# Substitutions in a nanobody against UbiT

The target was UbiT, an accessory factor for ubiquinone biosynthesis from Alteromonadaceae; the sequence shown may be one domain of the protein. The binder was a nanobody (VHH) of 119 residues, numbered here sequentially along the chain rather than by an antibody scheme.

Target sequence: MLTRLKRSLVKEMPRVLSLPAKYCPFSLQSLVIEKALAVSFAEAIEDGDLDFLEQRHLKLTVSDLNASWYITFSQQKLQVQAKADTVDVSFSGELNDFVLMMGRQEDPDTLFFQRRLKIEGDTELGLELKNLLDNLDIDDLPNWVKAALTQSAELVAQYQPA

Starting nanobody: QVKLQESGGGLVQPGGSLRLSCASSVPLSSFDVLGWYRQAPGKQRELVAGIRSDGKTFYADSVKGRFTISRDDAKNTVFLQMNSLTTEDTAVYYCNAARLKNWFPTDYWGQGTQVTVSS

A model of the two together, with the target as the first chain:
Amino acid sequence: MLTRLKRSLVKEMPRVLSLPAKYCPFSLQSLVIEKALAVSFAEAIEDGDLDFLEQRHLKLTVSDLNASWYITFSQQKLQVQAKADTVDVSFSGELNDFVLMMGRQEDPDTLFFQRRLKIEGDTELGLELKNLLDNLDIDDLPNWVKAALTQSAELVAQYQPA
Amino acid sequence: QVKLQESGGGLVQPGGSLRLSCASSVPLSSFDVLGWYRQAPGKQRELVAGIRSDGKTFYADSVKGRFTISRDDAKNTVFLQMNSLTTEDTAVYYCNAARLKNWFPTDYWGQGTQVTVSS
């Protein structure tokens, strides 16, 4: 009973979350995402590790949410836009696969080998993004962010259909 | 120069079986992932099955339990055994091989082989 409920939750949560993403004003979405990025990458911003995104756009797509965001770096902060004239690198996948990667429950290389995550575009910018994500220290995140990410990733890893 | 050549397609009745083959001009071990995709008329090309260099396999939900991907490194050949075929499996099937560098794939594609499931 509980195992089947948790498995159903993991399977159906992306569909449930797609409704708020569709009907939430973009200005609210961008505020939340920009805050999350600022918290998660605070050290990388200070160290200059995000300068590669200046005047460039990363398109982030969560395909089962039917949602995309354009991310750039300007004025020492990651900025989220609804549209961009160009896409220099595109990073896409389904919600639970991003959660597995960010929560360190699955090796990103495995997710890319299985075609669950996909990256396209400028390969030099893609390498910079890979290095940024590989060097992200999850222990530097605020405790509540770390806990939420870790618990979500463990739930997905344990109850995701094979 | 990498070349992939598919064979084994054709016409089959619903419930029937087919085995697709894909011959590679280079050793299969030179690729990180091998797979089969299909494209039905008016639809986008979709992943059907894949097999990694470590032997781990993965399948689209629509074919799980009916299709089996395998590889024979000595013959440089990838196979797709297709059982319990339905008309929804009608498509052009493409062999794919990829090398991944820093998450970016370099894809190699075959010419495709037609599979038609019709009574």

The site on UbiT comprised helical residues including Pro108, Asp109, Phe112, Phe113, Gln114, Thr123, Leu127, Lys130 and Leu133, strand residues including Ile119 and Glu120, and loop residues including Arg115. The starting nanobody met it largely through CDR3, with further contacts from CDR1, CDR2 and the framework.

All structures and effects on binding described here were computed, not measured. Each variant carried one nanobody substitution and was compared with the incumbent, the best design up to that point.

## L34A

Relative to the starting design, L34A was predicted to benefit binding. Neither leucine nor alanine at this CDR1 position made lasting contact with UbiT, and the hydrogen bond from framework Tyr37 to the target's Arg115 disappeared. The contacts therefore did not explain the gain, although a smaller side chain may have let nearby loops settle differently. This variant became the incumbent.

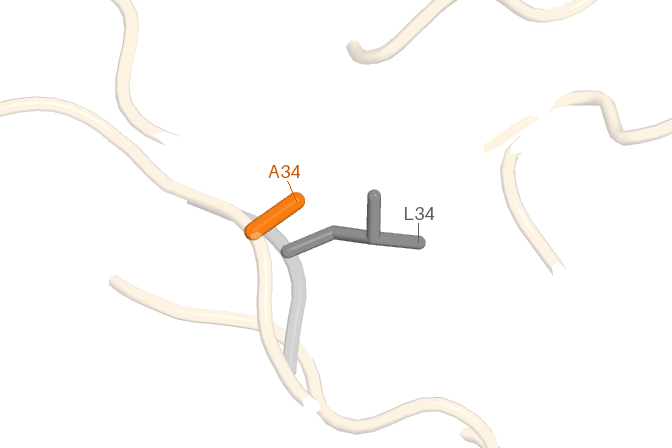
L34A, with no target residue near enough to draw; close-ups show the old side chain in gray, the new in orange and target residues in blue. Each close-up shows one of several predicted models, with close polar atoms joined by dashes; the description keeps to bonds found in a majority of the models.

## L100A

When L100A was introduced, the modelled complex was far weaker. Leu100 in CDR3 had rested against the target's Phe113, and with alanine there the nanobody could no longer be placed reliably. A methyl group was probably too short to cover that aromatic surface. Leucine was kept.

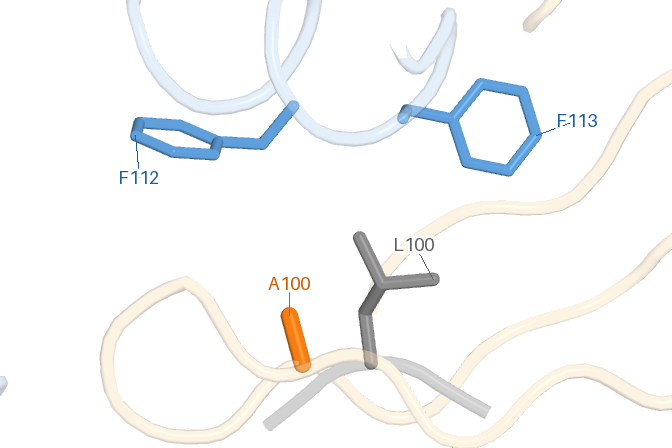
L100A, shown with the target's Phe112 and Phe113.

## P105L

P105L seemed to enhance predicted affinity. Pro105 in CDR3 had only grazed the target's Arg115 and Ile119, whereas leucine lay against Phe113 and Arg115. Elsewhere, the nanobody's Tyr37 regained its hydrogen bond to Arg115 and its Leu100 reached the target's Asp109, while its Trp103 lost a hydrogen bond to Asp109.

Leucine's longer reach plausibly filled space beside the aromatic ring and the aliphatic stem of the arginine. The new incumbent was L34A/P105L.

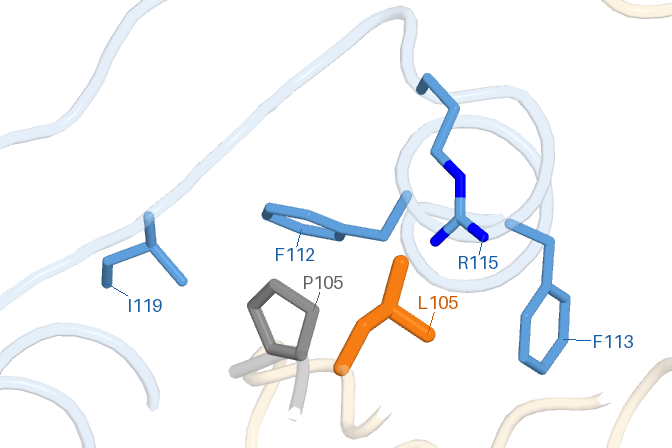
P105L, shown with the target's Phe112, Phe113, Arg115 and Ile119.

## W103E

W103E was predicted to be highly detrimental to binding. Trp103 in CDR3 had nestled among the target's Met101, Pro108, Phe112, Lys130 and Leu133, and the glutamate variant had no dependable binding mode. Glutamate might look like a partner for Lys130, but it likely sacrificed broad nonpolar contact and put a charge in mostly hydrophobic surroundings. Tryptophan stayed.

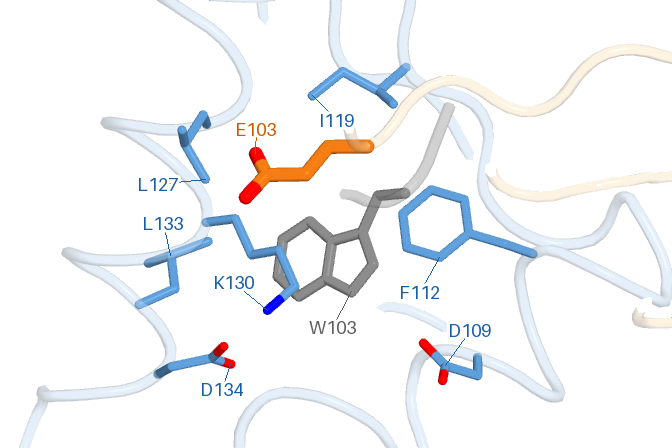
W103E laid onto the earlier design's pose, with the target's Asp109, Phe112, Ile119, Leu127, Lys130, Leu133 and Asp134.

## F58V

With F58V, the computed complex was much weaker. Phe58 in CDR2 had leaned on the target's Gln114, and valine left the docking uncertain. A flat ring can lie along a glutamine side chain, which short, branched valine probably could not reach. The substitution was dropped.

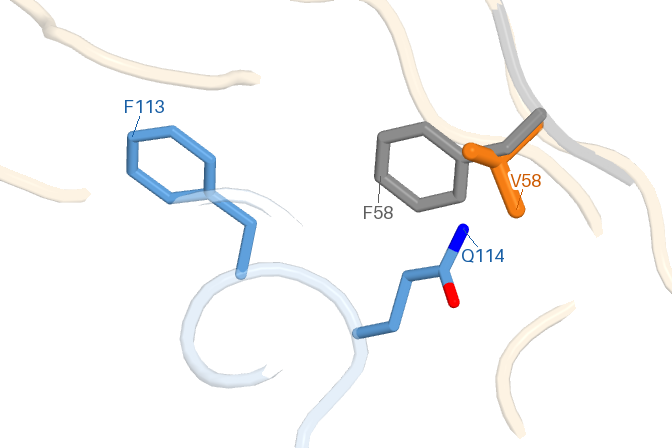
F58V laid onto the earlier design's pose, with the target's Phe113 and Gln114.

## N102G

N102G appeared to leave predicted affinity intact. Asn102 in CDR3 had contacted the target's Leu127, while glycine only brushed Leu127 and Lys130. The nanobody's Trp103 also recovered its hydrogen bond to the target's Asp109. Either the asparagine contributed little or these changes offset each other. The incumbent kept Asn102.

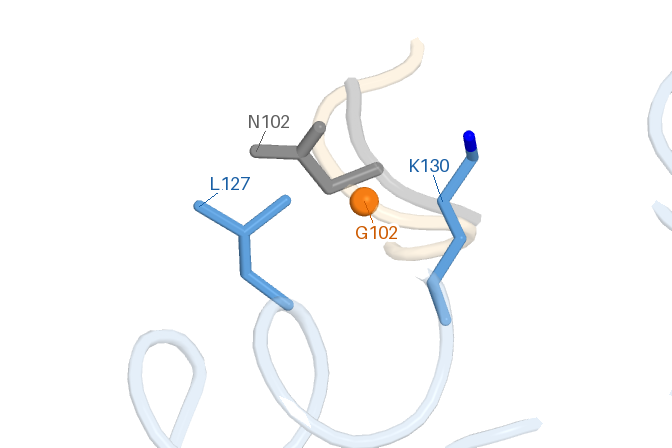
N102G, shown with the target's Leu127 and Lys130.

## L105F

Compared with the incumbent, L105F was expected to harm binding severely. Leucine had fitted against the target's Phe113 and Arg115, but phenylalanine gave no trustworthy arrangement of the complex. Hydrophobicity alone was thus insufficient, and the larger, rigid ring may have crowded this space. Leu105 remained.

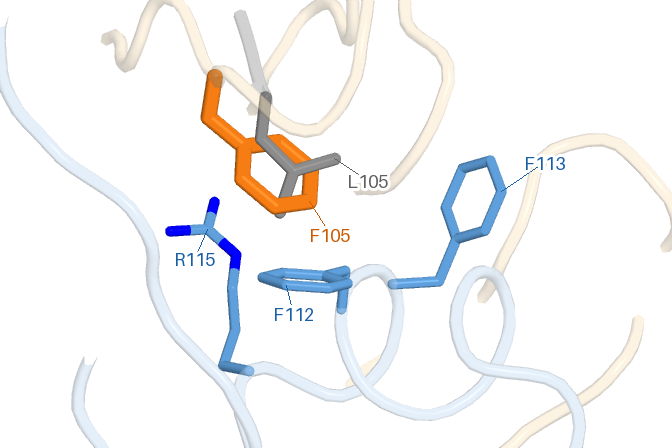
L105F, shown with the target's Phe112, Phe113 and Arg115.

## F104M

Introducing F104M made the modelled complex weaker. Phe104 in CDR3 had covered the target's Ile119, Glu120, Thr123 and Gly126. Methionine lost Gly126 but reached Gly121 and Asp122, and the nanobody's Trp103 gained contact with Ile119 and a hydrogen bond to Asp109.

The added contacts did not rescue the variant. Glycine leaves the target's backbone exposed, and a flat ring may have matched that surface better than a flexible chain. Phenylalanine was retained.

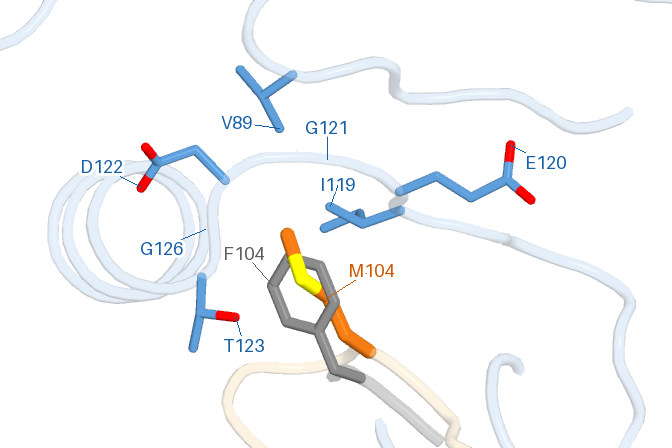
F104M, shown with the target's Val89, Ile119 through Thr123, and Gly126.

## L105D

L105D seemed to diminish predicted affinity sharply. Leucine's contacts with the target's Phe113 and Arg115 gave way to an uncertain placement of the whole nanobody. Aspartate could in principle pair with arginine, but this position apparently faced the nonpolar part of that side chain, where shielding a carboxylate from water would be costly. The incumbent stood.

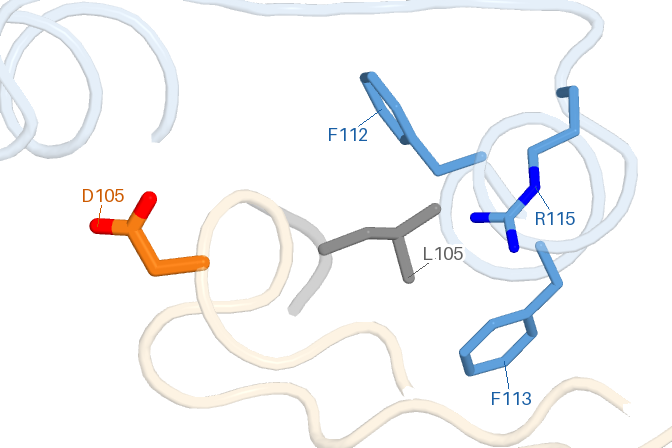
L105D laid onto the earlier design's pose, with the target's Phe112, Phe113 and Arg115.

## D107S

D107S was predicted to be very damaging to binding. The nanobody's Asp107, in CDR3, had formed a salt bridge with the target's Arg115, and no convincing complex emerged with serine. A short, neutral hydroxyl presumably could not replace a carboxylate opposite the positive guanidinium group. Aspartate was kept.

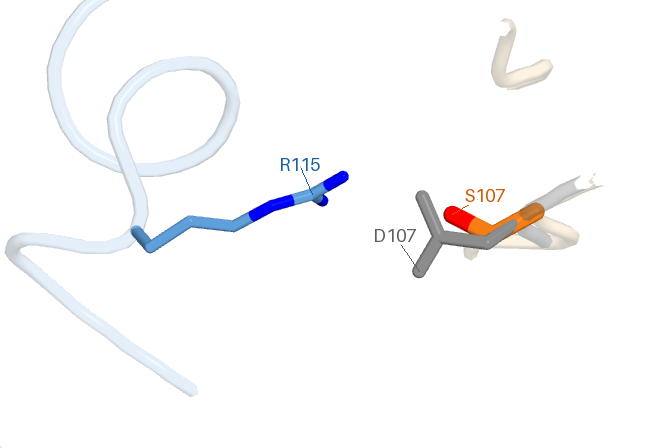
D107S laid onto the earlier design's pose, with the target's Arg115.

## L105T

When L105T was introduced, the predicted complex was far weaker. Threonine lost leucine's contact with the target's Phe113 and only skimmed Arg115. A hydrogen bond from the nanobody's Arg52 to the target's Thr110 also disappeared.

Reduced contact could not be the whole explanation, since proline had made little contact here too. Threonine's polar hydroxyl, or its branching next to the backbone, may have suited this part of the loop poorly. It was not carried forward.

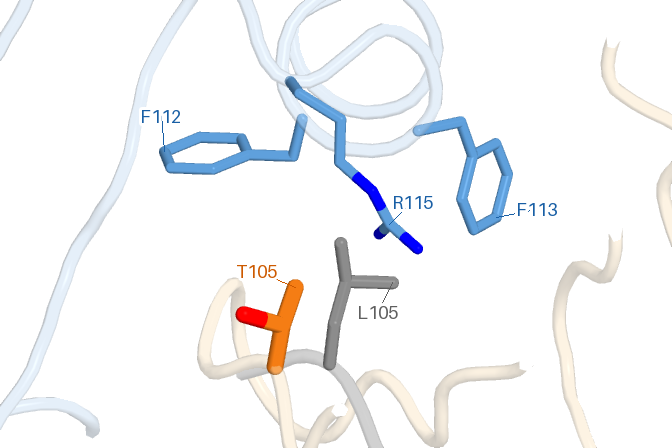
L105T, shown with the target's Phe112, Phe113 and Arg115.

## R52I

R52I seemed to enhance predicted affinity greatly. Arg52 in CDR2 had formed a salt bridge with the target's own Asp107, hydrogen-bonded to its Thr110 and lain against its Phe113. Isoleucine kept only the Phe113 contact, and the nanobody's Leu105 ceased to touch that ring.

The lost interactions did not account for the gain. One plausible reading is that arginine's polar bonds did not repay the cost of desolvating and immobilizing it, whereas compact, nonpolar isoleucine covered Phe113 cheaply. The incumbent became L34A/R52I/P105L.

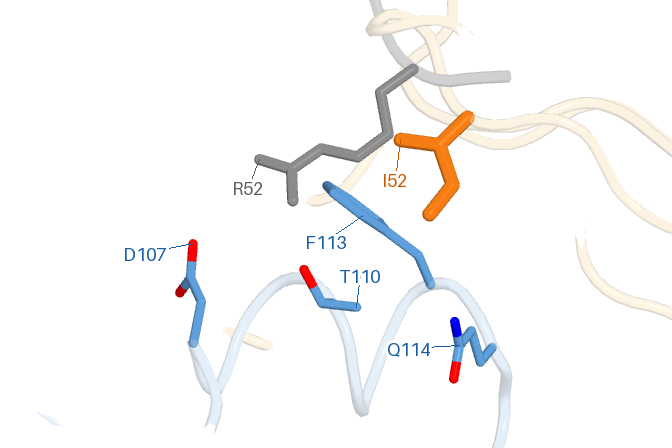
R52I, shown with the target's Asp107, Thr110, Phe113 and Gln114.

## F104I

Relative to the new incumbent, F104I was expected to be detrimental to binding. Isoleucine retained phenylalanine's contacts with the target's Ile119 and Thr123 but lost Glu120 and Gly126. The nanobody's Asn102 gained a hydrogen bond to the backbone of Thr123, while its Trp103 gained Ile119 and the hydrogen bond to Asp109 but left the target's Phe91.

As with methionine, an aliphatic side chain failed to reach Gly126, suggesting that the ring's shape mattered. Phe104 stayed.

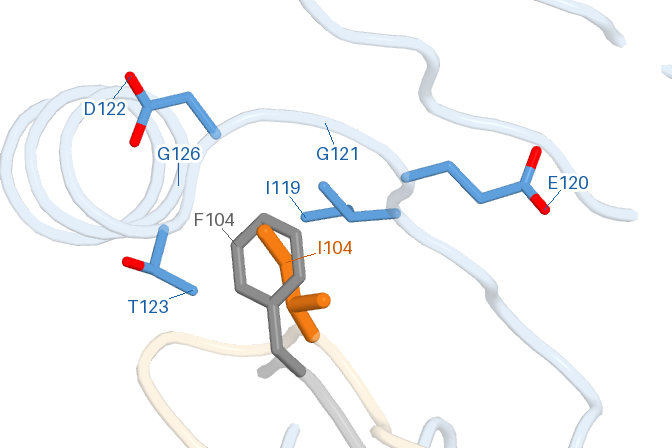
F104I, shown with the target's Ile119 through Thr123 and Gly126.

## L105P

With L105P, the computed complex was essentially no different in strength. By now leucine lay against only the target's Arg115, and the restored proline lightly touched Arg115 and Ile119. The nanobody's Trp103 regained its hydrogen bond to Asp109 but lost Phe91, and its Leu100 withdrew from Asp109.

Leucine's earlier advantage may have depended on the Phe113 contact that vanished with R52I. A substitution's value can change as its neighbours change. The incumbent kept Leu105.

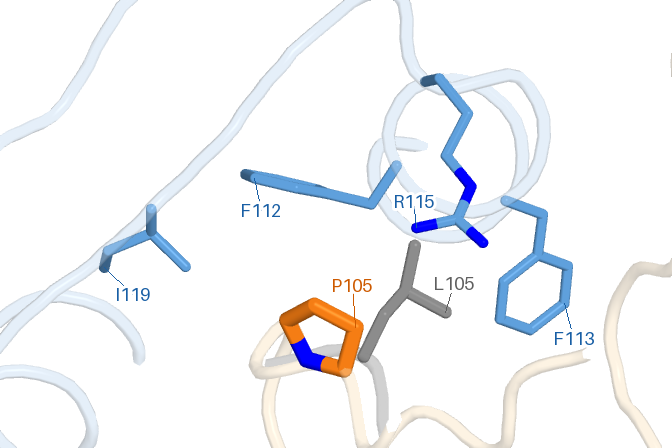
L105P, shown with the target's Phe112, Phe113, Arg115 and Ile119.

## D107Y

D107Y appeared to reduce predicted affinity drastically. It removed the salt bridge between the nanobody's Asp107 and the target's Arg115, and the binding mode became uncertain. Tyrosine can stack against arginine, but here its bulky, neutral ring seemed unable to stand in for the charge. The variant was set aside.

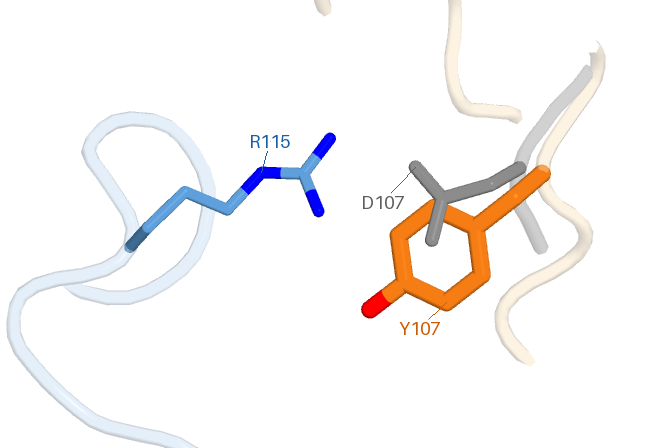
D107Y laid onto the earlier design's pose, with the target's Arg115.

## D107N

D107N was likewise predicted to be highly detrimental. Without aspartate's salt bridge to the target's Arg115, the nanobody again had no reliable placement. Asparagine nearly matches aspartate in shape and can still form hydrogen bonds, so this comparison pointed most clearly to the negative charge as the requirement. Aspartate remained.

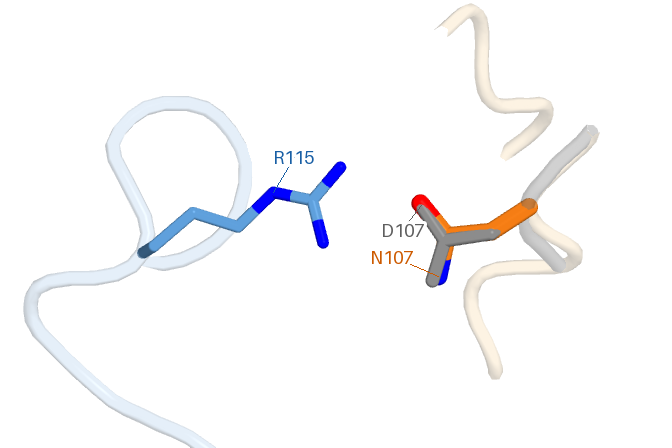
D107N laid onto the earlier design's pose, with the target's Arg115.

## F58H

When F58H was introduced, the modelled complex was much weaker. Phenylalanine had lain against the target's Gln114, and histidine yielded no credible docking. Taken with valine, this suggested that neither a small hydrophobe nor a smaller, polar ring could replace the phenyl group. Phe58 was retained.

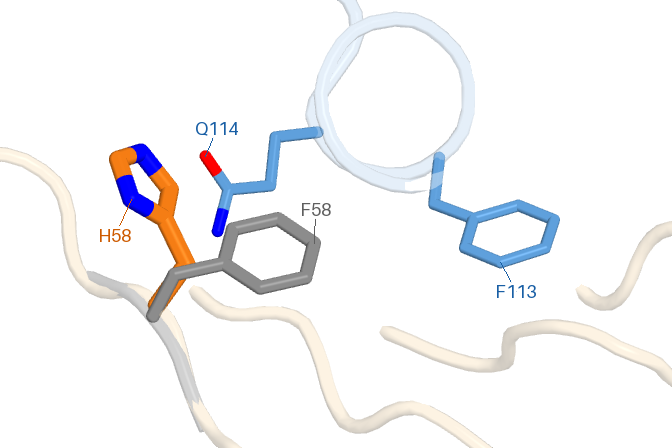
F58H laid onto the earlier design's pose, with the target's Phe113 and Gln114.

## L100F

L100F seemed to leave predicted affinity about the same. Phenylalanine contacted the target's Asp109, Phe112 and Phe113, just as leucine had. Given the earlier result with alanine, this position appeared to need hydrophobic bulk while tolerating different shapes. The incumbent was unchanged.

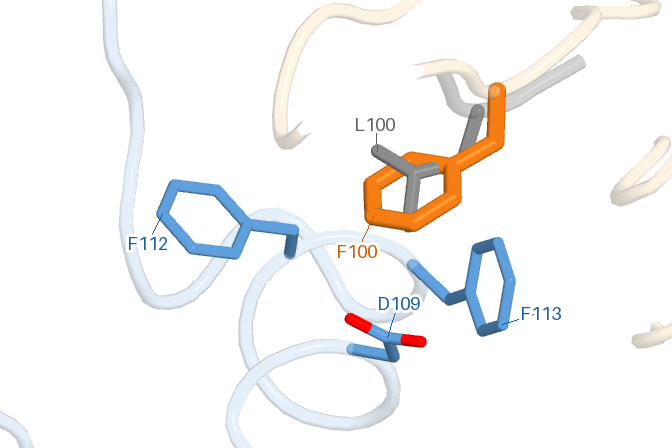
L100F, shown with the target's Asp109, Phe112 and Phe113.

## The final design

The best design overall was L34A/R52I/P105L. It was predicted to bind far better than the starting nanobody, and its interface was modelled with confidence.

Final nanobody: QVKLQESGGGLVQPGGSLRLSCASSVPLSSFDVAGWYRQAPGKQRELVAGIISDGKTFYADSVKGRFTISRDDAKNTVFLQMNSLTTEDTAVYYCNAARLKNWFLTDYWGQGTQVTVSS

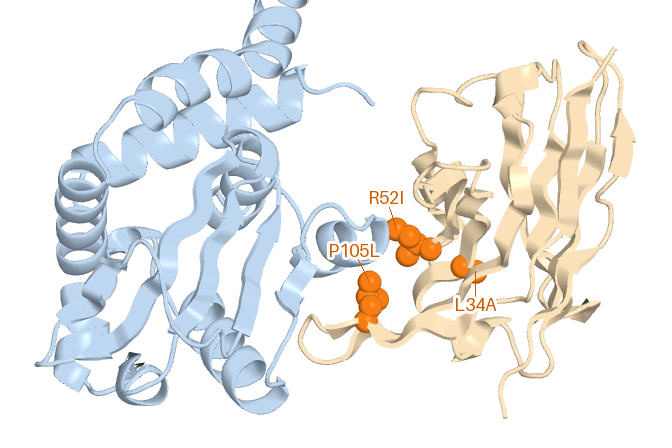
The whole final complex, with the target in pale blue, the nanobody in pale orange and side chains that differ from the start as orange spheres.

## What UbiT wants from a binder

The predictions favored nonpolar coverage of the target's Phe112 and Phe113, with leucine or phenylalanine at nanobody position 100 and isoleucine rather than arginine at 52. They also favored aromatic residues at the nanobody's Trp103, among the target's Phe91, Pro108, Phe112, Lys130 and Leu133; at Phe104, across the surface from Ile119 to Gly126; and at Phe58, against Gln114.

The target's Arg115 appeared to need a negative partner, supplied by the nanobody's Asp107 alongside hydrogen bonds from Tyr37 and Asn96. Next to that arginine, nanobody position 105 accepted leucine, or proline once Ile52 was present. Position 102 tolerated glycine, and alanine was preferred to leucine at 34 without steady target contact.

The predictions argued against removing the nanobody's charge at 107, shrinking 100 to alanine, putting glutamate at 103, replacing the phenyl rings at 58 or 104, and placing phenylalanine, aspartate or threonine at 105. Extra polar contacts were not in themselves a sign of better predicted binding.